Biochemist: Which surface of the target does this binder cover? The target is an HTH GntR-type domain-containing protein from Actinomycetes, and the design is a 68-residue minibinder.

Target: MTEDTDGWLTGKQVYDRIAERLRAQITAGHYPPAGALPSEAALAQRFRVARSTVRRALAVLEEEGLIDTMPGAGRRVKDPERRAALYRYQEIAAEVREQIITGVLAVGTALPSESALRRRYGASRNTVRQALAELEGEGLVVTLHGKGRFVRPAAL

Starting binder: SDEERSRADIPRFVLLAEKADRAGDPELNAAVQAYFQMLKAGEGSVDEDGRTLRALEEMYREVKRRQQ

Structural biologist: The binder's helices lie over the target's strands and loops from Val142 to Leu156, and over the loop around Val107 and Gly108. Every residue we discuss above 100 is the target's. Structures and outcomes alike are computed predictions, plausible but not checked by experiment.

Biochemist: What does F36R do?

Structural biologist: It scores far below the starting design. Binder Phe36, in helix 2, rests against target Val142 and Leu156, whereas the arginine candidate has no reliable placement. A long, charged side chain probably suits those hydrophobic partners poorly.

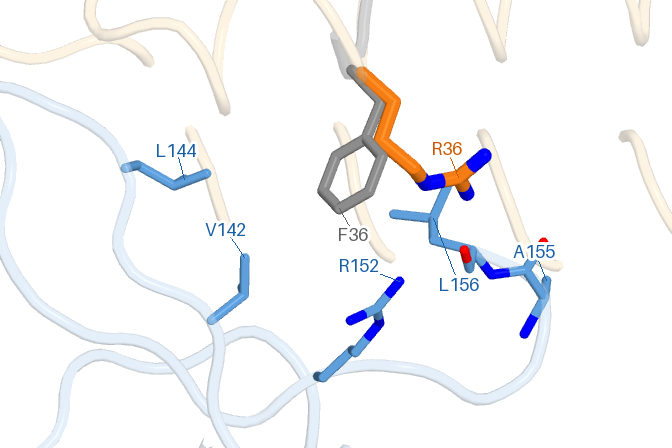
F36R laid onto the earlier pose, with the old side chain gray, the new one orange, and target Val142, Arg152 and Leu156 among the blue residues. Dashes in these pictures mark polar contacts in a single prediction; the text follows the consensus of the predictions, so the two can differ.

Biochemist: And A17T?

Structural biologist: That is predicted to be very harmful. Binder Ala17, in helix 1, touches target Leu156. Threonine's branched, polar side chain may not fit there, though the resulting complex is too uncertain to show it.

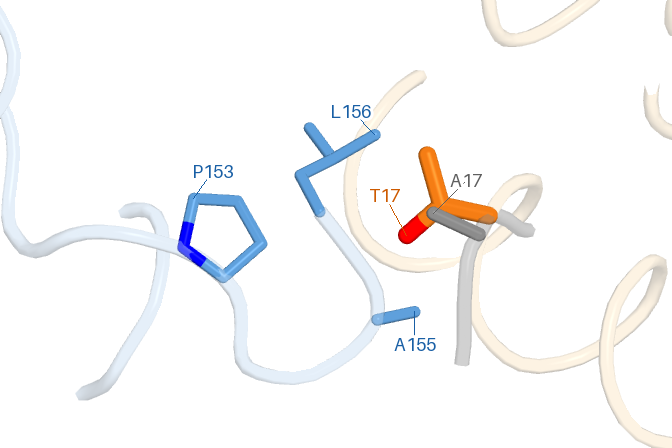
A17T with target Pro153, Ala155 and Leu156.

Biochemist: How does F36Y fare?

Structural biologist: It comes out behind in the prediction, without a dependable binding mode. Tyrosine adds only a hydroxyl, which suggests that the space by target Val142 and Leu156 resists extra length or polarity.

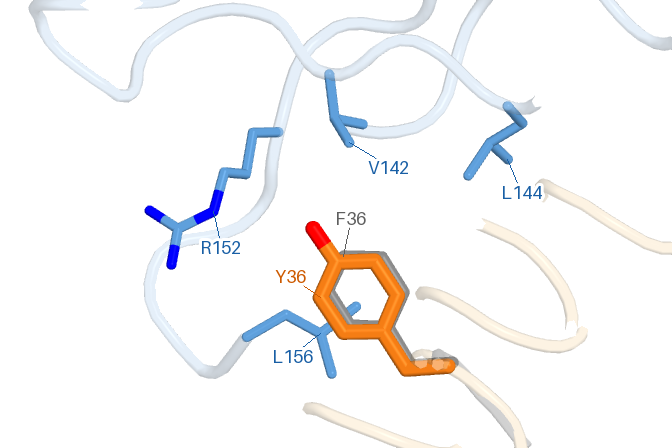
F36Y with target Val142, Leu144, Arg152 and Leu156.

Biochemist: What about K40E?

Structural biologist: It scores far below the start. Binder Lys40, in helix 2, leans on target Val142 near the positive Arg152. Reversing its charge might seem to relieve repulsion, but the candidate cannot be placed reliably, and the contacts do not explain why.

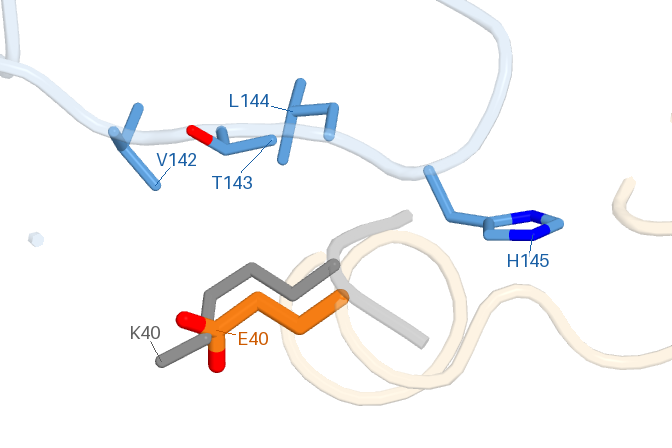
K40E with target Val142, Thr143, Leu144 and His145.

Biochemist: And E18L?

Structural biologist: The substitution is predicted to be harmful. Binder Glu18, in helix 1, only grazes target Val107, Pro153 and Ala155, and with leucine the arrangement is uncertain. Such light contacts offer no clear reason.

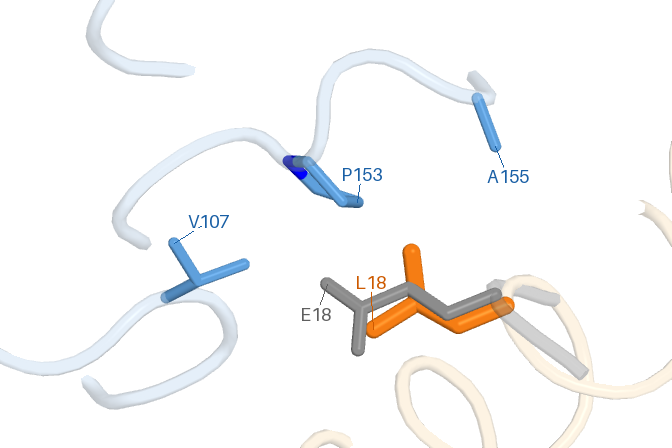
E18L with target Val107, Pro153 and Ala155.

Biochemist: What happens with V14F?

Structural biologist: It comes out ahead in the prediction and becomes the parent, the design on which substitutions are now made. Binder Val14, in helix 1, meets target Val107, Gly108 and Pro153. Phenylalanine gives up Val107, keeps the other two and reaches Phe150 and Leu156. The larger ring probably fills this hydrophobic patch better, even though binder Arg7 stops resting on target Lys147.

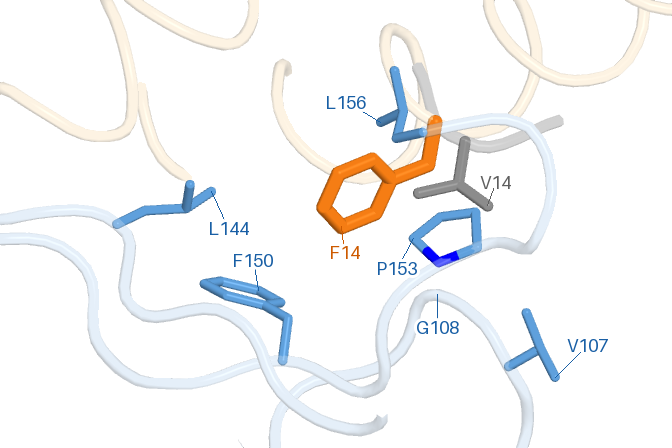
V14F with target Gly108, Phe150, Pro153 and Leu156.

Biochemist: How about E18W+Q33M+L39H?

Structural biologist: Together they score far below the parent. All three binder positions are peripheral: Glu18 brushes target Pro153 and Ala155, while in helix 2 Gln33 skirts Ala155 and Leu156, and Leu39 skirts Leu144, His145 and Lys147. No trustworthy complex emerges, and no single substitution can be blamed.

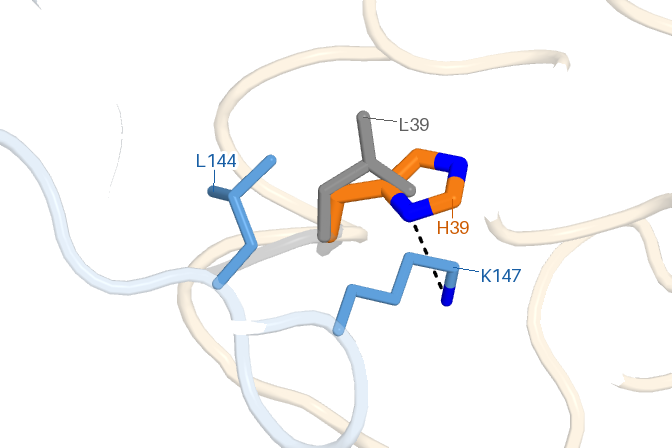
L39H with target Leu144 and Lys147.

Biochemist: What does F36E do?

Structural biologist: It falls behind the parent in the prediction. Binder Phe36 contacts target Val142, Arg152 and Leu156; glutamate keeps only Arg152, forming a salt bridge. Binder Pro11 and Phe14 pick up contacts, but Phe13 loses target Leu156 and Phe14 loses Phe150. The charge pair apparently cannot replace the ring's hydrophobic packing.

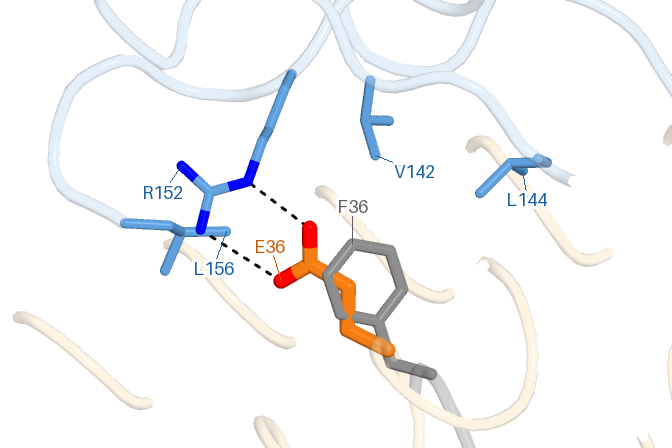
F36E with target Val142, Arg152 and Leu156.

Biochemist: And F14L?

Structural biologist: It is predicted to be harmless, scoring about level with the parent, so Phe14 stays. Leucine retains target Gly108, Phe150 and Pro153 but misses Leu156. A sizeable hydrophobic side chain seems sufficient here, aromatic or not.

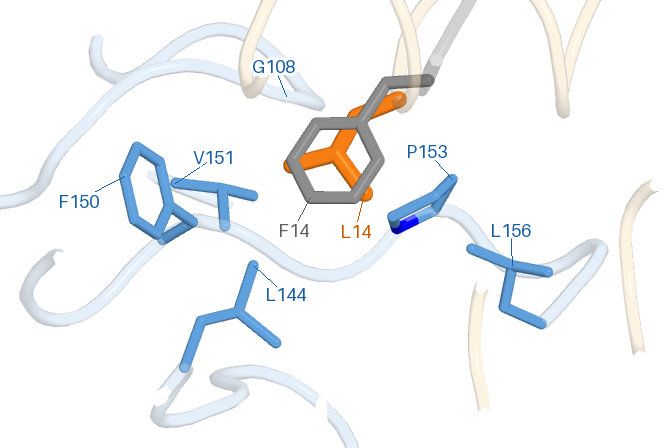
F14L with target Gly108, Phe150, Pro153 and Leu156.

Biochemist: How does P11H fare?

Structural biologist: It scores above the parent and is carried forward. Binder Pro11, in helix 1, has no lasting contact, whereas histidine lies against target Gly108 and Thr109. Binder Arg7 also gains target Phe150, and the Lys40 backbone hydrogen-bonds to that of target His145. Reaching the loop may help, as may removing a proline from a helix.

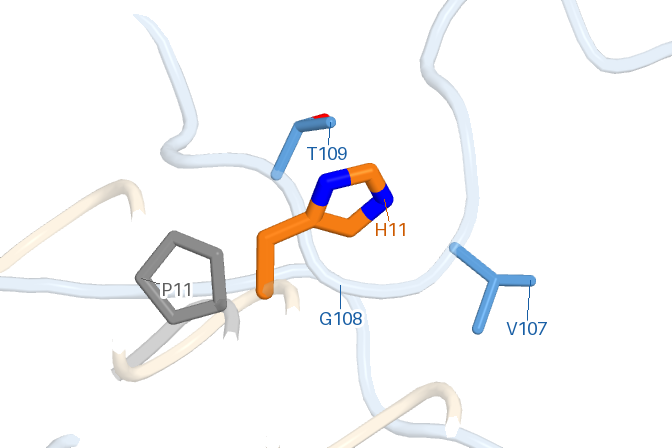
P11H with target Val107, Gly108 and Thr109.

Biochemist: What about L39Y?

Structural biologist: That comes out far behind in the prediction. Tyrosine presses on target Leu144, which leucine only brushes, and binder His11 and Gln33 gain hydrogen bonds to the target backbone. However, Arg7 loses its packing with Phe150, His11 its packing with Gly108, and Lys40 its bond to His145. The bulkier ring may shift the binder unfavorably.

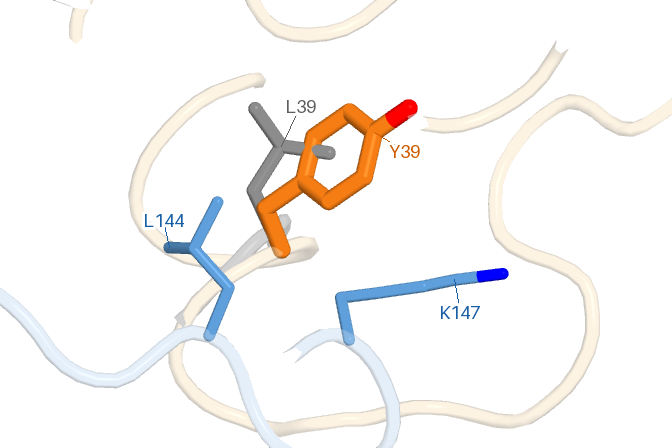
L39Y with target Leu144 and Lys147.

Biochemist: And S6Y+A17I+F36P?

Structural biologist: The combination is predicted to be very harmful, leaving the binder's position unresolved. In the parent, Ser6 in helix 1 hydrogen-bonds to target Lys147, Ala17 touches Leu156, and Phe36 meets Val142 and Leu156. Proline could distort helix 2 and the larger side chains could crowd the interface, but their effects cannot be separated.

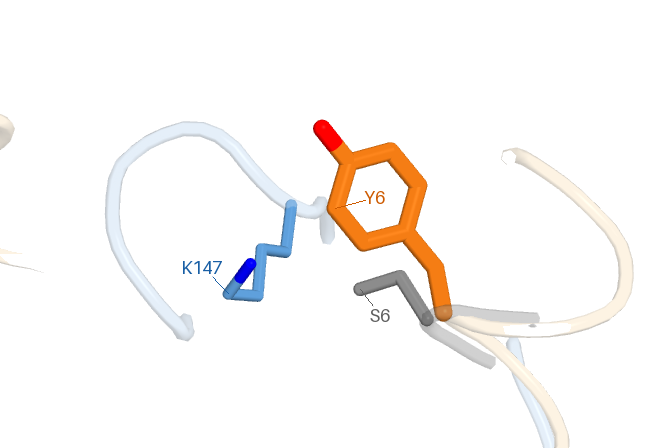
S6Y laid onto the earlier pose, with target Lys147.

Biochemist: What happens with R7H?

Structural biologist: It is predicted to be helpful and joins the parent. Like arginine, this helix 1 histidine sits against target Ala110 and Phe150, but it adds a hydrogen bond to the Lys147 backbone. Binder Phe14 also reaches target Leu144. The compact ring seems able to pack and bond at once.

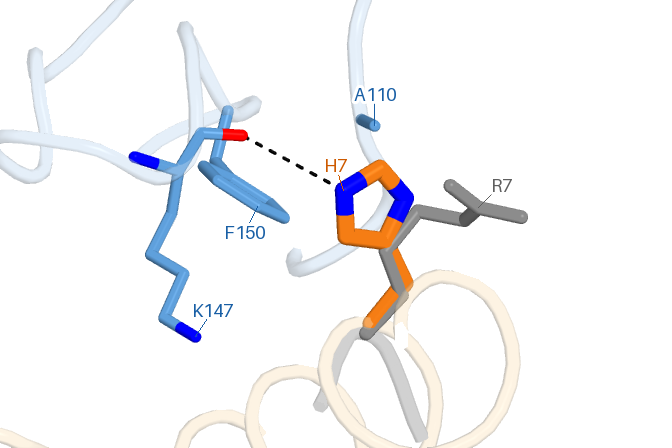
R7H with target Ala110, Lys147 and Phe150.

Biochemist: How about F14H+D21G+K40L?

Structural biologist: This candidate scores far below the parent and has no convincing fit. It alters binder Phe14 in the hydrophobic patch, Asp21 against target Ala155, and Lys40 against Val142. A more polar ring or a helix-loosening glycine might contribute, though neither is isolated.

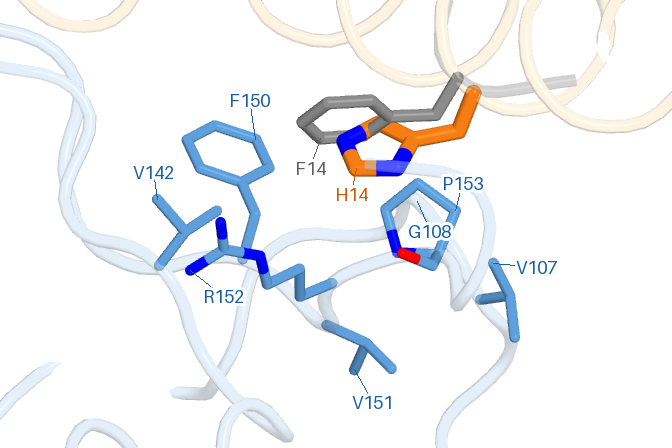
F14H laid onto the earlier pose, with target Gly108, Phe150 and Pro153.

Biochemist: And F14N?

Structural biologist: The prediction puts it far behind, with no settled placement. Binder Phe14 spans target Gly108, Leu144, Phe150, Pro153 and Leu156. A small polar amide presumably cannot cover that surface as phenylalanine or leucine does.

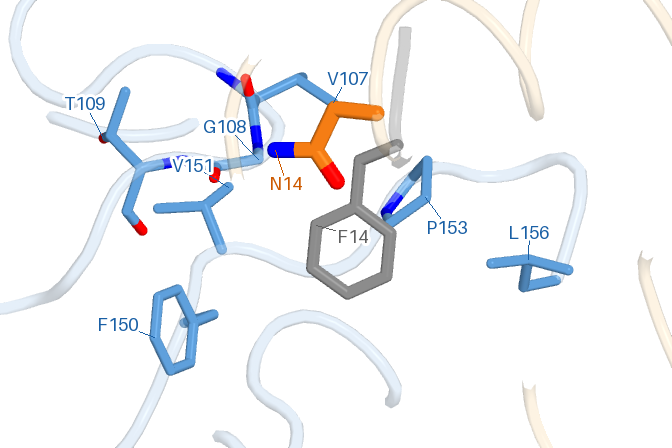
F14N laid onto the earlier pose, with target Gly108, Phe150, Pro153 and Leu156.

Biochemist: What does F36S do?

Structural biologist: It is predicted to be very harmful. Serine keeps target Leu156 but loses Val142. Binder Phe14 trades target Leu144 for Val142, and His11 loses Thr109. Serine is probably too small and polar to stand in for the ring.

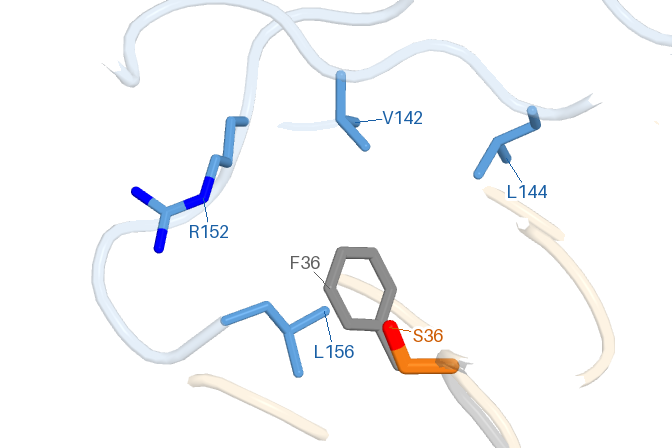
F36S with target Val142, Leu144 and Leu156.

Biochemist: How does E3R+Q37E+G50A fare?

Structural biologist: It scores above the parent and replaces it. Binder Glu3, in helix 1, has no persistent contact, while arginine hydrogen-bonds to the target Lys147 backbone. Lys147 also gains packing from binder Leu39 and a salt bridge with Asp49, but loses its bond to Ser6. Positions 37 and 50, in helices 2 and 3, hold no stable target contact before or after. Arg3 is the visible change, but the credit belongs to the set.

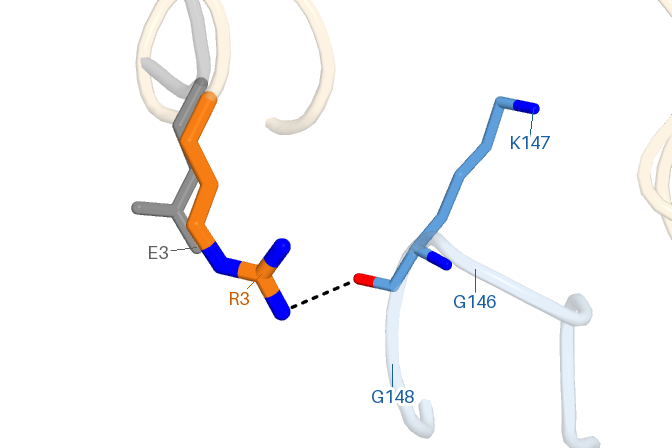
E3R with target Gly146, Lys147 and Gly148.

Biochemist: What about E18F+F36M+G42Q?

Structural biologist: It comes out far behind in the prediction. Binder Glu18 rests on target Pro153, whereas phenylalanine merely grazes Ala155. Met36 keeps target Val142 and Leu156 and swaps Arg152 for Leu144, while loop position 42 remains marginal near His145. Binder His11 loses Thr109, and Lys40 loses its backbone bond to His145. These losses may matter, but none can be pinned on one substitution.

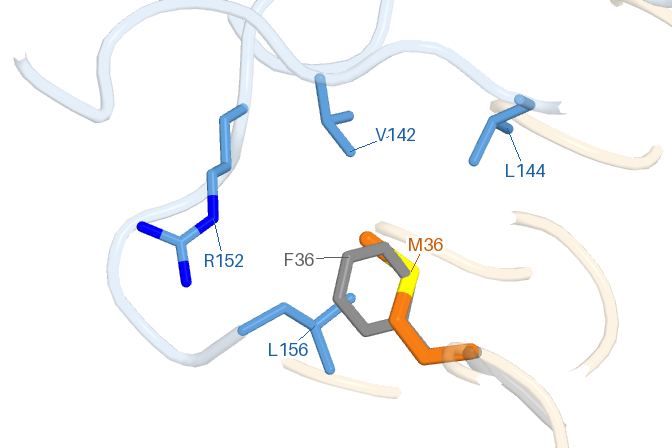
F36M with target Val142, Leu144, Arg152 and Leu156.

Biochemist: Which design is best overall?

Structural biologist: The one carrying E3R+R7H+P11H+V14F+Q37E+G50A. It scores far above the start, and its interface is predicted with confidence.

Final binder: SDRERSHADIHRFFLLAEKADRAGDPELNAAVQAYFEMLKAGEGSVDEDARTLRALEEMYREVKRRQQ

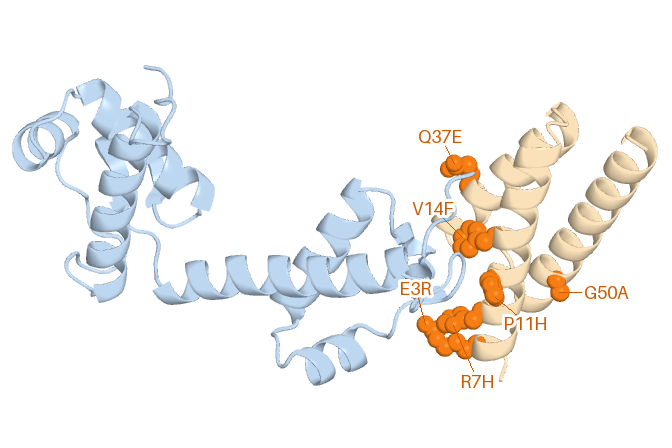
The final complex, with the target pale blue, the binder pale orange and side chains that differ from the start as orange spheres.

Biochemist: So what does this target want from a binder?

Structural biologist: The predictions favor a hydrophobic center with polar contacts around it. Binder position 14 needs a sizeable nonpolar side chain, phenylalanine or leucine, against target Gly108, Phe150 and Pro153. Position 36 does best as phenylalanine against Val142 and Leu156. Binder Ile10, Phe13 and a small Ala17 complete that surface.

At the rim, they favor histidines at 7 and 11, which combine packing with hydrogen bonds to the target backbone. In the best design, binder Arg3, Leu39 and Asp49 also engage target Lys147, and Glu18 and Lys40 are retained. The predictions argue against a small polar residue at 14, charged or hydroxyl-bearing replacements at 36, threonine at 17, leucine at 18, tyrosine at 39 and charge reversal at 40. A new salt bridge or hydrogen bond is no assurance of a gain when existing packing is lost with it.